Designing a minibinder against a peptidase C39-like domain

The target is a peptidase C39-like domain-containing protein, or possibly one domain of it: MSRWKPYNPNPRASNVGDCTVRAISKALNQDWETTYAGLSFMGFSLSDMPSANHVWSAYLRRKGFRRHLVDDHNQDIYTVRDFCEDNPKGTYILAIDGHVVCVQDGYYWDSWDSGNEIPIYYWER

The starting design is an 88-residue minibinder: NILKIIKVLIEALREGKSEKKKSYAEALGMKPEEFIEADFRGDKSVVFKIKISKKYSSDELDEIADEIAKEVKKRSGKDVNVVIYSEN

In silico complex, binder last:
């Protein structure tokens, strides 16, 4: 069974660089606009773009999330799909080199099938 | 001193990891044997692995990682994923 849930909350259904807005929207169960505004306010406060790593990290930390490294013994073969299988309950935000995806209740919610991507770390609360 | 870490990381992004372990340890205020490695994962991500630090809490290390990412982005234009991970 596929663990991919196609998901694009962008109001225009656009393919833009909004993976952090997308993943966080699902993780917090809030619409894209609310997430965009929250990340934008954080970016304004930190004088950088909402998508900058230190900006969306600060946003998640304020929301009570903490960062955890994915087991590095399997770093080149342990996929987003594997993470879903190992974590059938809960909400996580996975960071990949150049991408961010929400895993919720054993499914990954993304605008493309990112299941074979290799997560580096994740946020949970 | 966070400025030392930023300088070492920018140099490593340009020149590679070799001979950098001692520099990373010194920048974190650690003995060389307390710093395990800088693990570069892809083009834009680095995991600094250290032994458990008495100097910094987990939350402080995570904030230091974000400060490093911020300053590297400011100085080089490269938005790097930085994680500082403490092994038991």
């Amino acid at each position: 069974m596929s663990r991919w849930k196609p998901y694009n909350p962008n109001p225009r259904a656009s393919n833009v660089g909004d993976c952090t807005v997308r993943a966080i929207s699902k993780a917090l169960n809030q619409d894209w606009e609310t997430t965009y505004a929250g990340l934008s306010f954080m970016g304004f406060s930190l004088s950088d773009m909402p998508s900058a790593n230190h900006v969306w990290s600060a946003y998640l930390r304020r929301k009570g999330f903490r960062r955890h490294l994915v087991d590095d013994h399997n770093q080149d073969i342990y996929t987003v799909r594997d993470f879903c299988e190992d974590n059938p309950k809960g909400t996580y935000i996975l960071a990949i080199d150049g991408h961010v995806v929400c895993v919720q209740d054993g499914y990954y919610w993304d605008s493309w099938d990112s299941g074979n991507e290799i997560p580096i770390y994740y946020w949970e609360r | 001193n966070i400025l030392k870490i930023i300088k070492v990381l920018i140099e490593a992004l340009r020149e590679g990891k070799s001979e950098k372990k001692k520099s990373y340890a010194e920048a974190l205020g650690m003995k060389p044997e307390e710093f395990i490695e800088a693990d570069f994962r892809g083009d834009k991500s680095v995991v600094f692995k250290i032994k458990i630090s008495k100097k910094y809490s987990s939350d402080e290390l995570d904030e230091i990682a974000d400060e490093i990412a911020k300053e590297v982005k400011k100085r080089s234009g490269k938005d790097v994923n930085v994680v500082i991970y403490s092994e038991n």

Every structure and binding effect here is computed rather than measured. Target residues are always labelled as such, and all others belong to the binder.

The starting design lays helix 2 across a charged surface. Asp59, Asp62 and Asp66 form salt bridges with a cluster of target arginines (Arg61, Arg66 and Arg67), Lys70 rests on target His54, and Lys73 pairs with target Asp48. Alongside the helix, Asp79 and Asn81 hydrogen-bond to target Asn53, while the binder's sheet covers target Leu69 and Tyr121. The loop from Asp43 to Ser45 holds target Asp97.

Mutant 1. Binding after Val47Ala is predicted to be sharply reduced. Val47, on strand 3, lies against target Leu69, and with alanine there the binder has no reliable placement. Removing two methyl groups probably leaves a gap in the hydrophobic contact. The starting design remains the parent, the best design so far, on which each mutant is built.

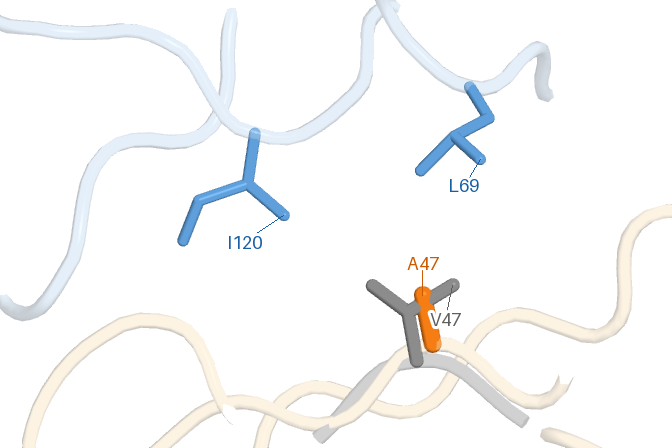
Val47Ala beside target Leu69 and Ile120, with the old side chain gray, the new one orange and target residues blue. In every panel, a dashed line is a polar contact in that particular model; a bond that most other predictions lack is treated as absent in the text.

Mutant 2. If we introduce Asp62Ser+Asp79His+Asn81Met, we can expect much looser binding. In the parent, Asp62 on helix 2 pairs with target Arg61 and Arg67, loop residue Asp79 hydrogen-bonds to target Asn53, and Asn81 on strand 4 bonds to target Asn53 and Tyr121. No convincing complex emerges, perhaps because several polar anchors change at once, and the parent stays.

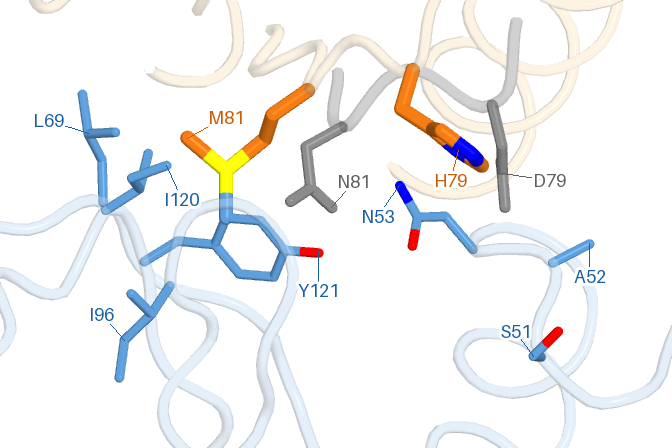
Asn81Met and Asp79His near target Ala52, Asn53 and Tyr121.

Mutant 3. Leu61Lys+Lys73Arg gives a binder modelled as tighter than the parent. Both positions are on helix 2, and position 61 makes no lasting target contact before or after. Arg73 keeps the lysine's salt bridge to target Asp48 and its packing against target Asp48 and Ala52. Elsewhere, Val47 shifts from target Leu69 to target Ile120, Lys49 settles on target Leu69 and Ser58 on target Arg66, while Asp43 and Lys44 lose backbone bonds to target Asp97. The repacking may explain the gain, but neither mutation can be credited alone. This becomes the parent.

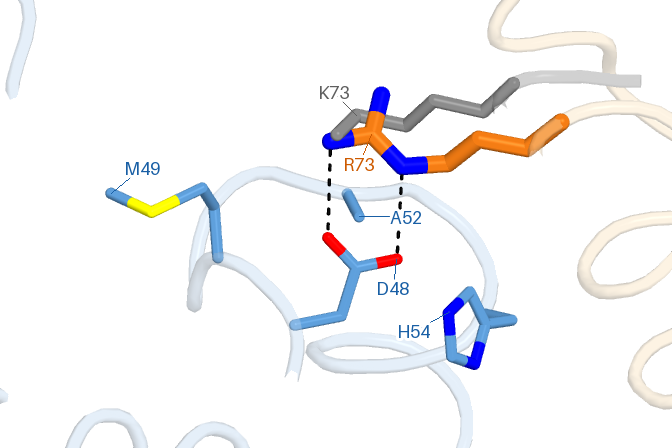
Lys73Arg near target Asp48, Ala52 and His54.

Mutant 4. The predicted affinity of Asp62Glu+Ala65Asp+Ala69Leu sinks far below the parent's. On helix 2, Glu62 gives up the aspartate's salt bridge and hydrogen bonds with target Arg67 and pairs with target Arg61. Where the alanines only grazed the target, Asp65 now pairs with target Arg67 and Leu69 meets target His54. Packing by Lys49, Ser58 and Asp59 is lost, suggesting that the larger side chains unsettle the helix. None is kept.

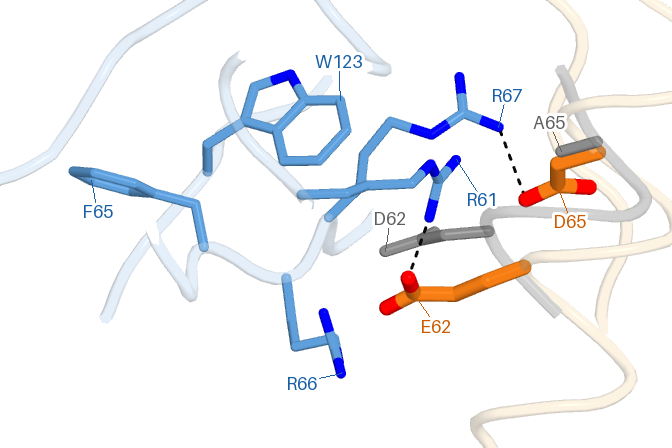
Asp62Glu and Ala65Asp among target Arg61, Arg66 and Arg67.

Mutant 5. The thing to know about Arg41Trp+Val82Asp is that it is predicted to weaken the interaction greatly. In the parent, loop residue Arg41 leans on target Ile120, and Val82 on strand 4 just brushes target Arg67. The mutant cannot be placed with confidence and is dropped. Aspartate generally suits strands poorly, so damage to the binder's own sheet is one possible cause.

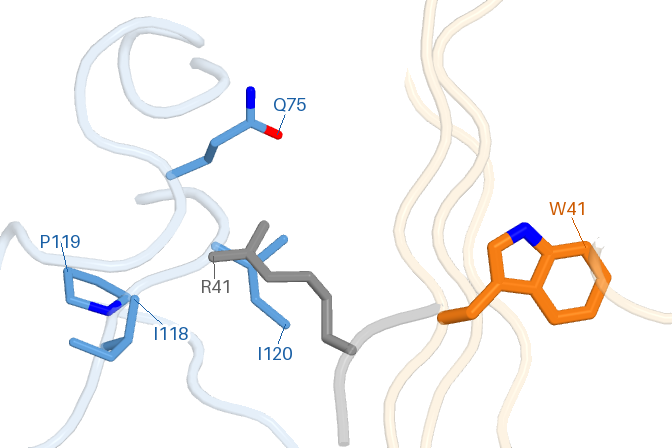
Arg41Trp near target Gln75, Pro119 and Ile120.

Mutant 6. The computed call for Asp62Ser is a loss. Serine makes a hydrogen bond to target Arg61 but surrenders the aspartate's salt bridge, hydrogen bonds and packing with target Arg67. Arg41, Lys49 and Ser58 lose packing too, although Asp79 and Asn81 gain contacts. This single mutation shows that position 62 matters, probably because a short acid fits the arginine cluster. Asp62 stays.

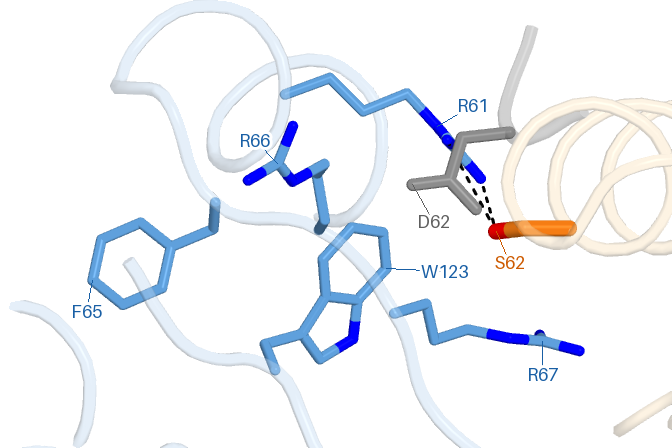
Asp62Ser among target Arg61, Arg66 and Arg67.

Mutant 7. Modelled binding after Ala65Lys+Lys70Thr is greatly reduced. In the parent's helix 2, Ala65 skims target Arg67 and Lys70 lies along target His54. The mutant yields no trustworthy complex and is set aside. Lys65 would plausibly repel the target arginine, while threonine may be too short to reach the histidine.

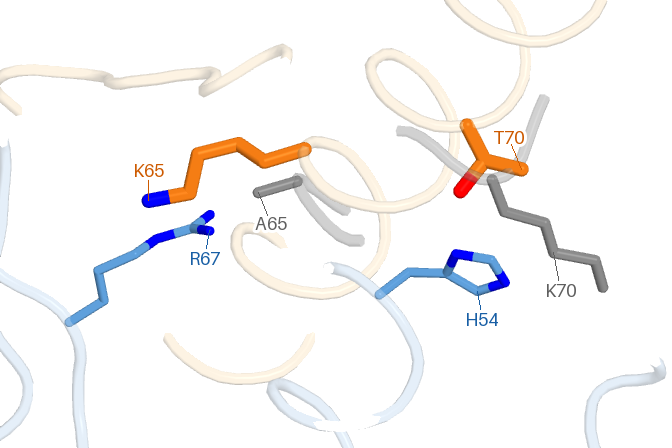
Lys70Thr and Ala65Lys with target His54 and Arg67.

Mutant 8. With Lys49Arg+Arg73Trp+Asn81Leu, we should expect far looser binding. The parent uses Lys49 on strand 3 and Arg73 on helix 2 for salt bridges to target Asp72 and Asp48, respectively, and Asn81 for hydrogen bonds to target Asn53 and Tyr121. Tryptophan has no charge and leucine's side chain cannot hydrogen-bond, which may be why no dependable binding mode appears. The parent stands.

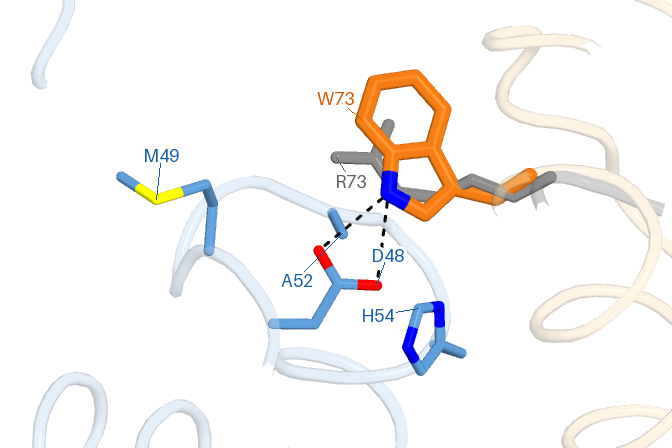
Arg73Trp near target Asp48, Met49 and Ala52.

Mutant 9. Ala69Asp+Tyr85Phe is modelled as much looser than the parent. Phe85, on strand 4, touches target Leu69 as the tyrosine did. Asp69 turns a glancing contact with target His54 into a hydrogen bond to its backbone, while Asp62 loses a backbone bond to target Arg67. These modest changes do not explain so large a drop. Neither mutation is kept.

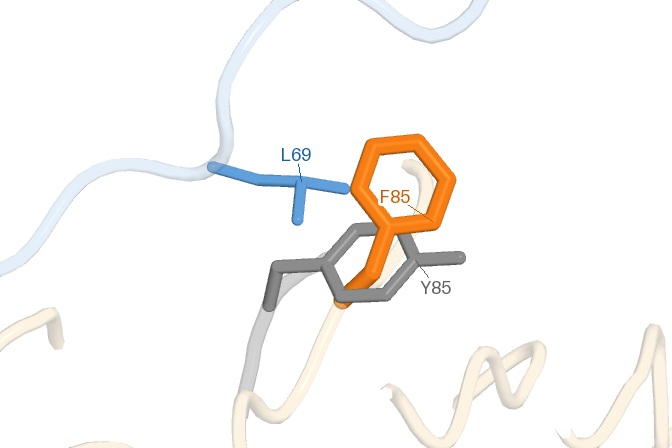
Tyr85Phe beside target Leu69.

Mutant 10. The expected affinity of Arg41Asn+Val47Phe+Lys49Tyr falls far below the parent's. Arg41 and Val47 had rested on target Ile120, and Lys49 had engaged target Leu69 and Asp72. None of the replacements holds a stable contact, and Ser58 leaves target Arg66. Two aromatic rings on strand 3 may be too bulky for the original fit, so the mutant is dropped.

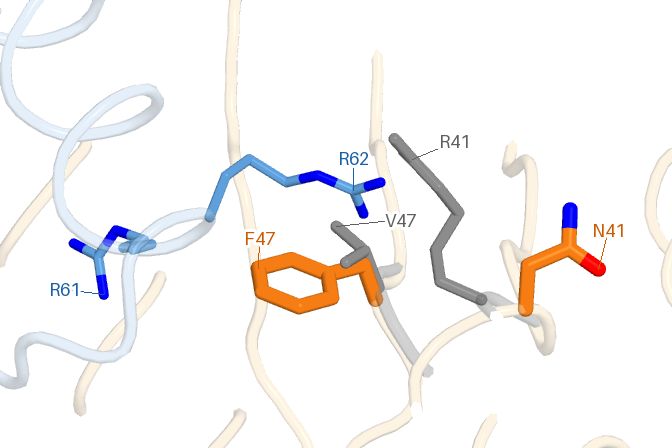
Arg41Asn and Val47Phe with target Arg61 and Arg62, the old binder overlaid on the new pose.

Mutant 11. Tyr85Ser is predicted to leave the interaction about as it was. Serine loses the tyrosine's contact with target Leu69, which therefore looks dispensable. That tolerance casts suspicion on Ala69Asp in mutant 9, though it does not isolate it. With nothing gained, the parent keeps Tyr85.

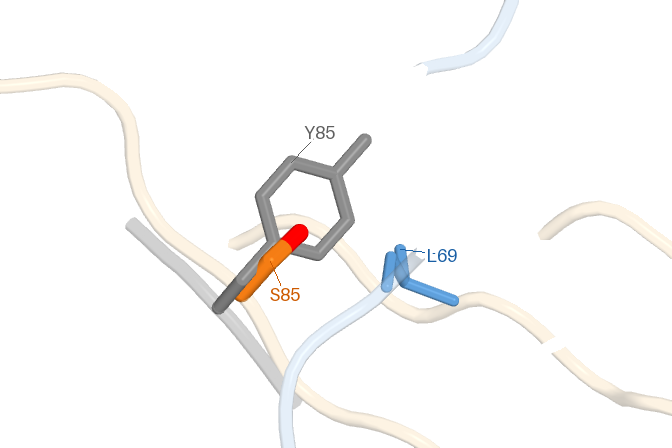
Tyr85Ser beside target Leu69.

Mutant 12. The prediction for Ser57Thr+Asp59Glu+Asp66Glu is a loss. Loop position 57 has no steady contact in either form. On helix 2, Glu59 lets go of target Arg66, and Glu66 keeps the salt bridge to target Arg61 but loses target Arg67 and His54. Asp62 also loses its hydrogen bonds with target Arg67. Since the charges are unchanged, side-chain length is the likely problem. The parent stays.

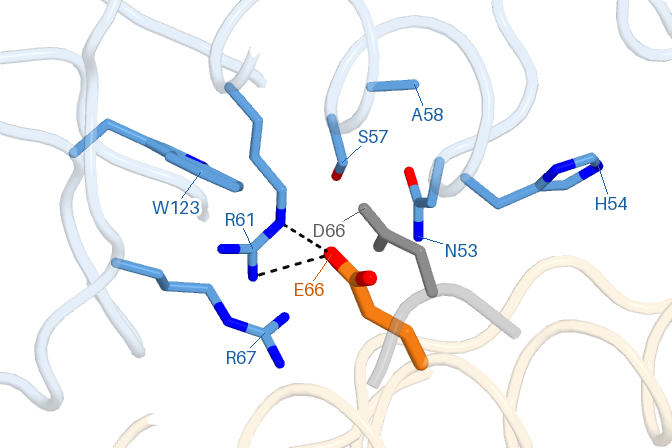
Asp66Glu near target His54, Arg61 and Arg67.

Mutant 13. Computed binding after Lys44Ala+Asp62Tyr is severely reduced. Loop residue Lys44 only grazes target Asp97 in the parent, whereas Asp62 is closely engaged with target Arg67. The mutant finds no credible position on the target and is discarded. A bulky, neutral ring at 62 is the likelier cause, in keeping with the other substitutions there.

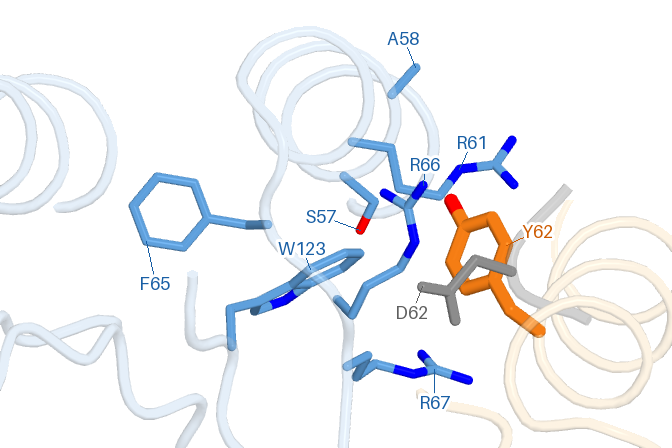
Asp62Tyr near target Arg61, Arg67 and Trp123.

Mutant 14. If we introduce Asp39Gln+Ser45Trp+Val82Asp, the prediction is much looser binding. Asp39 on strand 2 has no regular partner and Val82 scarcely meets target Arg67, but loop residue Ser45 hydrogen-bonds to target Asp97 and the backbone of target Gly98. No reliable complex results. Tryptophan may crowd that loop, and Val82Asp is again a suspect, as in mutant 5. The parent is retained.

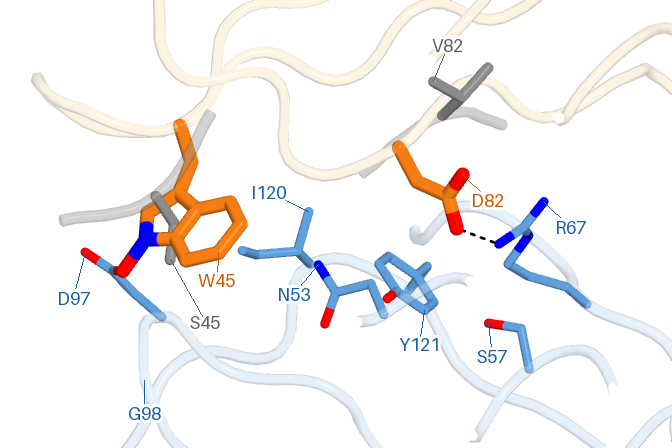
Ser45Trp and Val82Asp with target Arg67, Asp97 and Gly98.

Mutant 15. Lys20Ser+Arg41Met+Asp66Asn is computed to bind more loosely than the parent. In the loops, position 20 loses a salt bridge to target Asp76 and position 41 comes away from target Ile120. Asn66 offers only a hydrogen bond to target Arg67, where aspartate paired with target Arg61 and Arg67 and touched target His54. Restored backbone bonds to target Asp97 and a salt bridge from Asp62 to target Arg61 apparently cannot compensate. Nothing is carried forward.

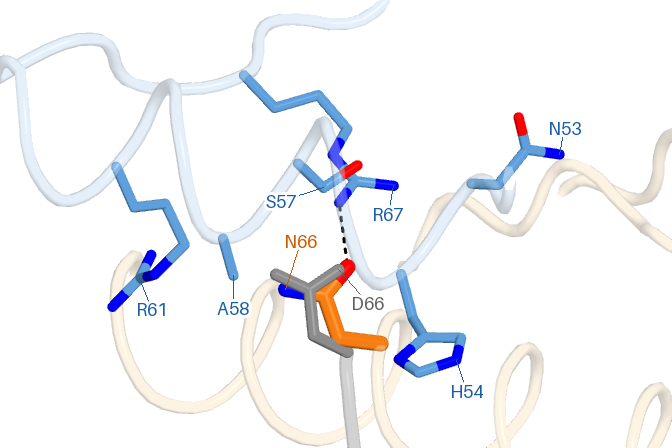
Asp66Asn near target His54, Arg61 and Arg67.

Mutant 16. The modelled affinity of Asp39Arg+Lys49Gln+Ala65Leu drops far below the parent's. Arg39 gains only a faint touch on target Asp72 and Gln75, and Gln49 loses the salt bridge to target Asp72 and most of its contact with target Leu69. Leu65 presses on target Arg67, which alanine barely reached, while Ser58 and Asp59 stop packing against target Arg66. As in mutant 4, extra bulk may displace the helix. The parent stands.

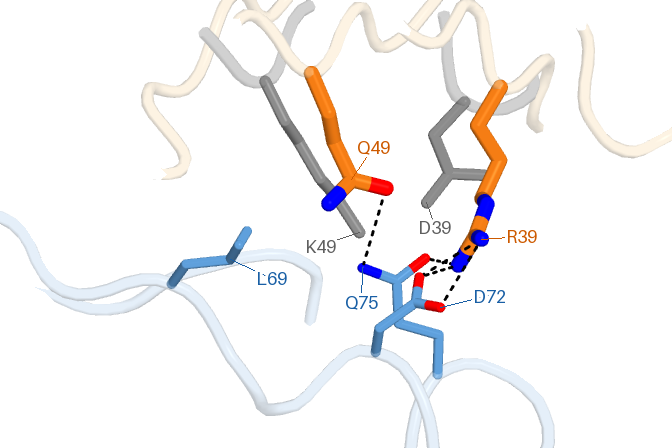
Lys49Gln and Asp39Arg near target Leu69, Asp72 and Gln75.

Mutant 17. The thing to know about Asn81Asp is that it is predicted to strengthen the interaction. Aspartate has nearly the shape of asparagine, and keeps both the hydrogen bonds to target Asn53 and Tyr121 and the packing on that tyrosine. Lys44 also closes onto target Asp97 and Gly98. A charged acceptor may make stronger hydrogen bonds, and the gain belongs to this mutation alone. It joins the parent.

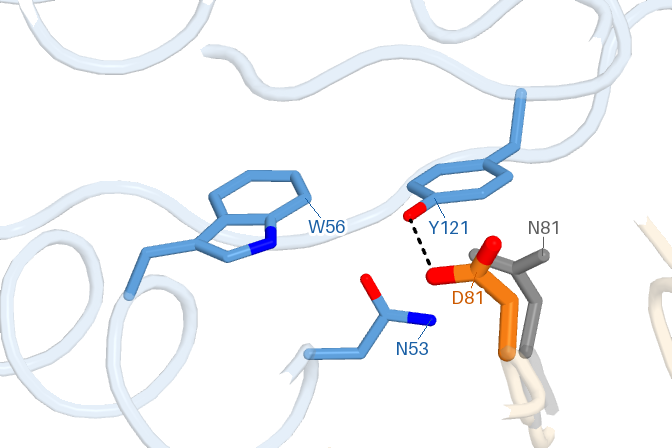
Asn81Asp with target Asn53, Trp56 and Tyr121.

Mutant 18. The computed call for Arg41Leu+Glu63Gly+Asp79Asn is a loss. Leu41 still covers target Ile120 but lacks the arginine's hydrogen bond to the backbone of target Pro119. Position 63 stays marginal to target Arg61, though glycine may destabilize helix 2. Asn79 adds hydrogen bonding with target Ser51 and Asn53, while Val47 slips off target Tyr121. Extra bonds at one position need not improve the whole, and the parent stays.

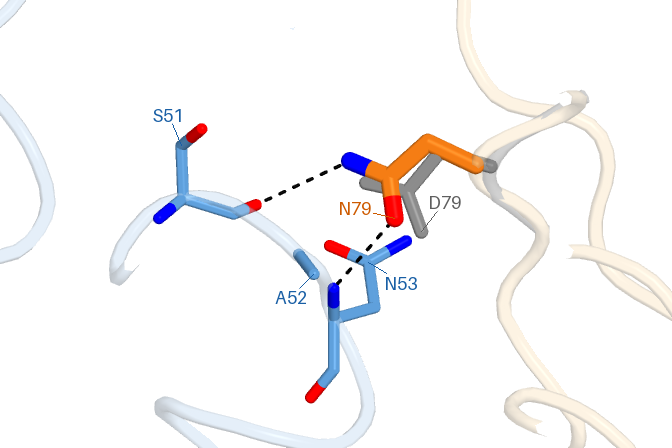
Asp79Asn near target Ser51, Ala52 and Asn53.

Mutant 19. Binding after Lys21Arg+Phe35Gly+Lys70Arg is predicted to improve. On strand 1, Arg21 trades the lysine's hydrogen bond to target Gln75 for a salt bridge to target Asp76. Position 35 on strand 2 has no lasting contact either way, Arg70 rests on target His54 as lysine did, and Asp81 loses its hydrogen bond to target Asn53. The new salt bridge may contribute, but the mutations are not tested separately. All three are kept.

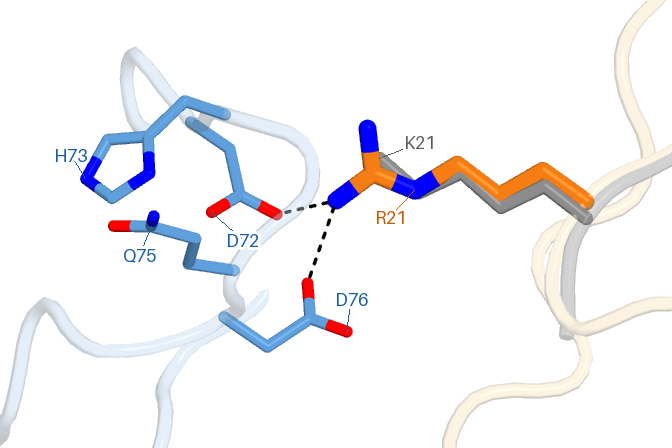
Lys21Arg near target Asp72, Gln75 and Asp76.

The best design is mutant 19, which carries Lys21Arg+Phe35Gly+Leu61Lys+Lys70Arg+Lys73Arg+Asn81Asp relative to the start. It is predicted to bind far better than the starting design, with a confidently modelled interface.

Its sequence is: NILKIIKVLIEALREGKSEKRKSYAEALGMKPEEGIEADFRGDKSVVFKIKISKKYSSDEKDEIADEIAREVRKRSGKDVDVVIYSEN

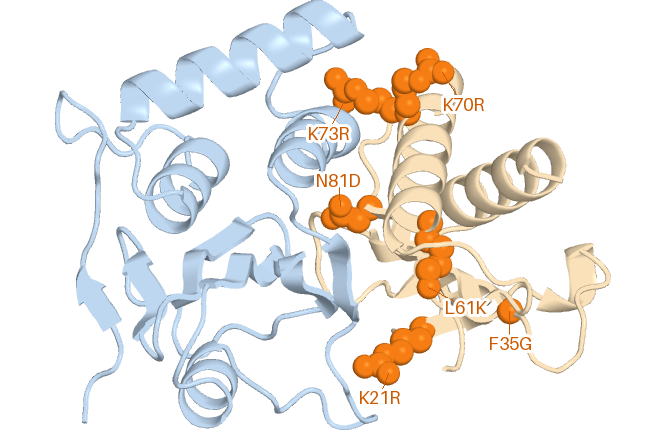
The final complex, with the target pale blue, the binder pale orange and side chains that differ from the start as orange spheres.

For this target, the predictions favor a helix that matches its charges with side chains of suitable length. That means aspartates at 59, 62 and 66 facing target Arg61, Arg66 and Arg67, with the clearest evidence at 62, and long basic residues at 70 and 73 for target His54 and Asp48. On the sheet, they favor valines at 47 and 83 against the patch formed by target Leu69, Ile120 and Tyr121, and aspartate at 81 to hydrogen-bond with that tyrosine. Around the rim, the favored design sets Arg21 against target Asp76, Arg41 against target Ile120, Ser45 against target Asp97, Lys49 against target Leu69 and Asp79 against target Asn53.

The predictions argue against trimming Val47 or removing the charge of Asp62. Less directly, because these mutations come in combinations, they also disfavor lengthening the helix's aspartates, enlarging Ala65 or Ala69, replacing Arg41 or Lys49, and putting bulk at 45, a hydrophobic residue at 81 or aspartate at 82. Position 85 appears able to do without its ring.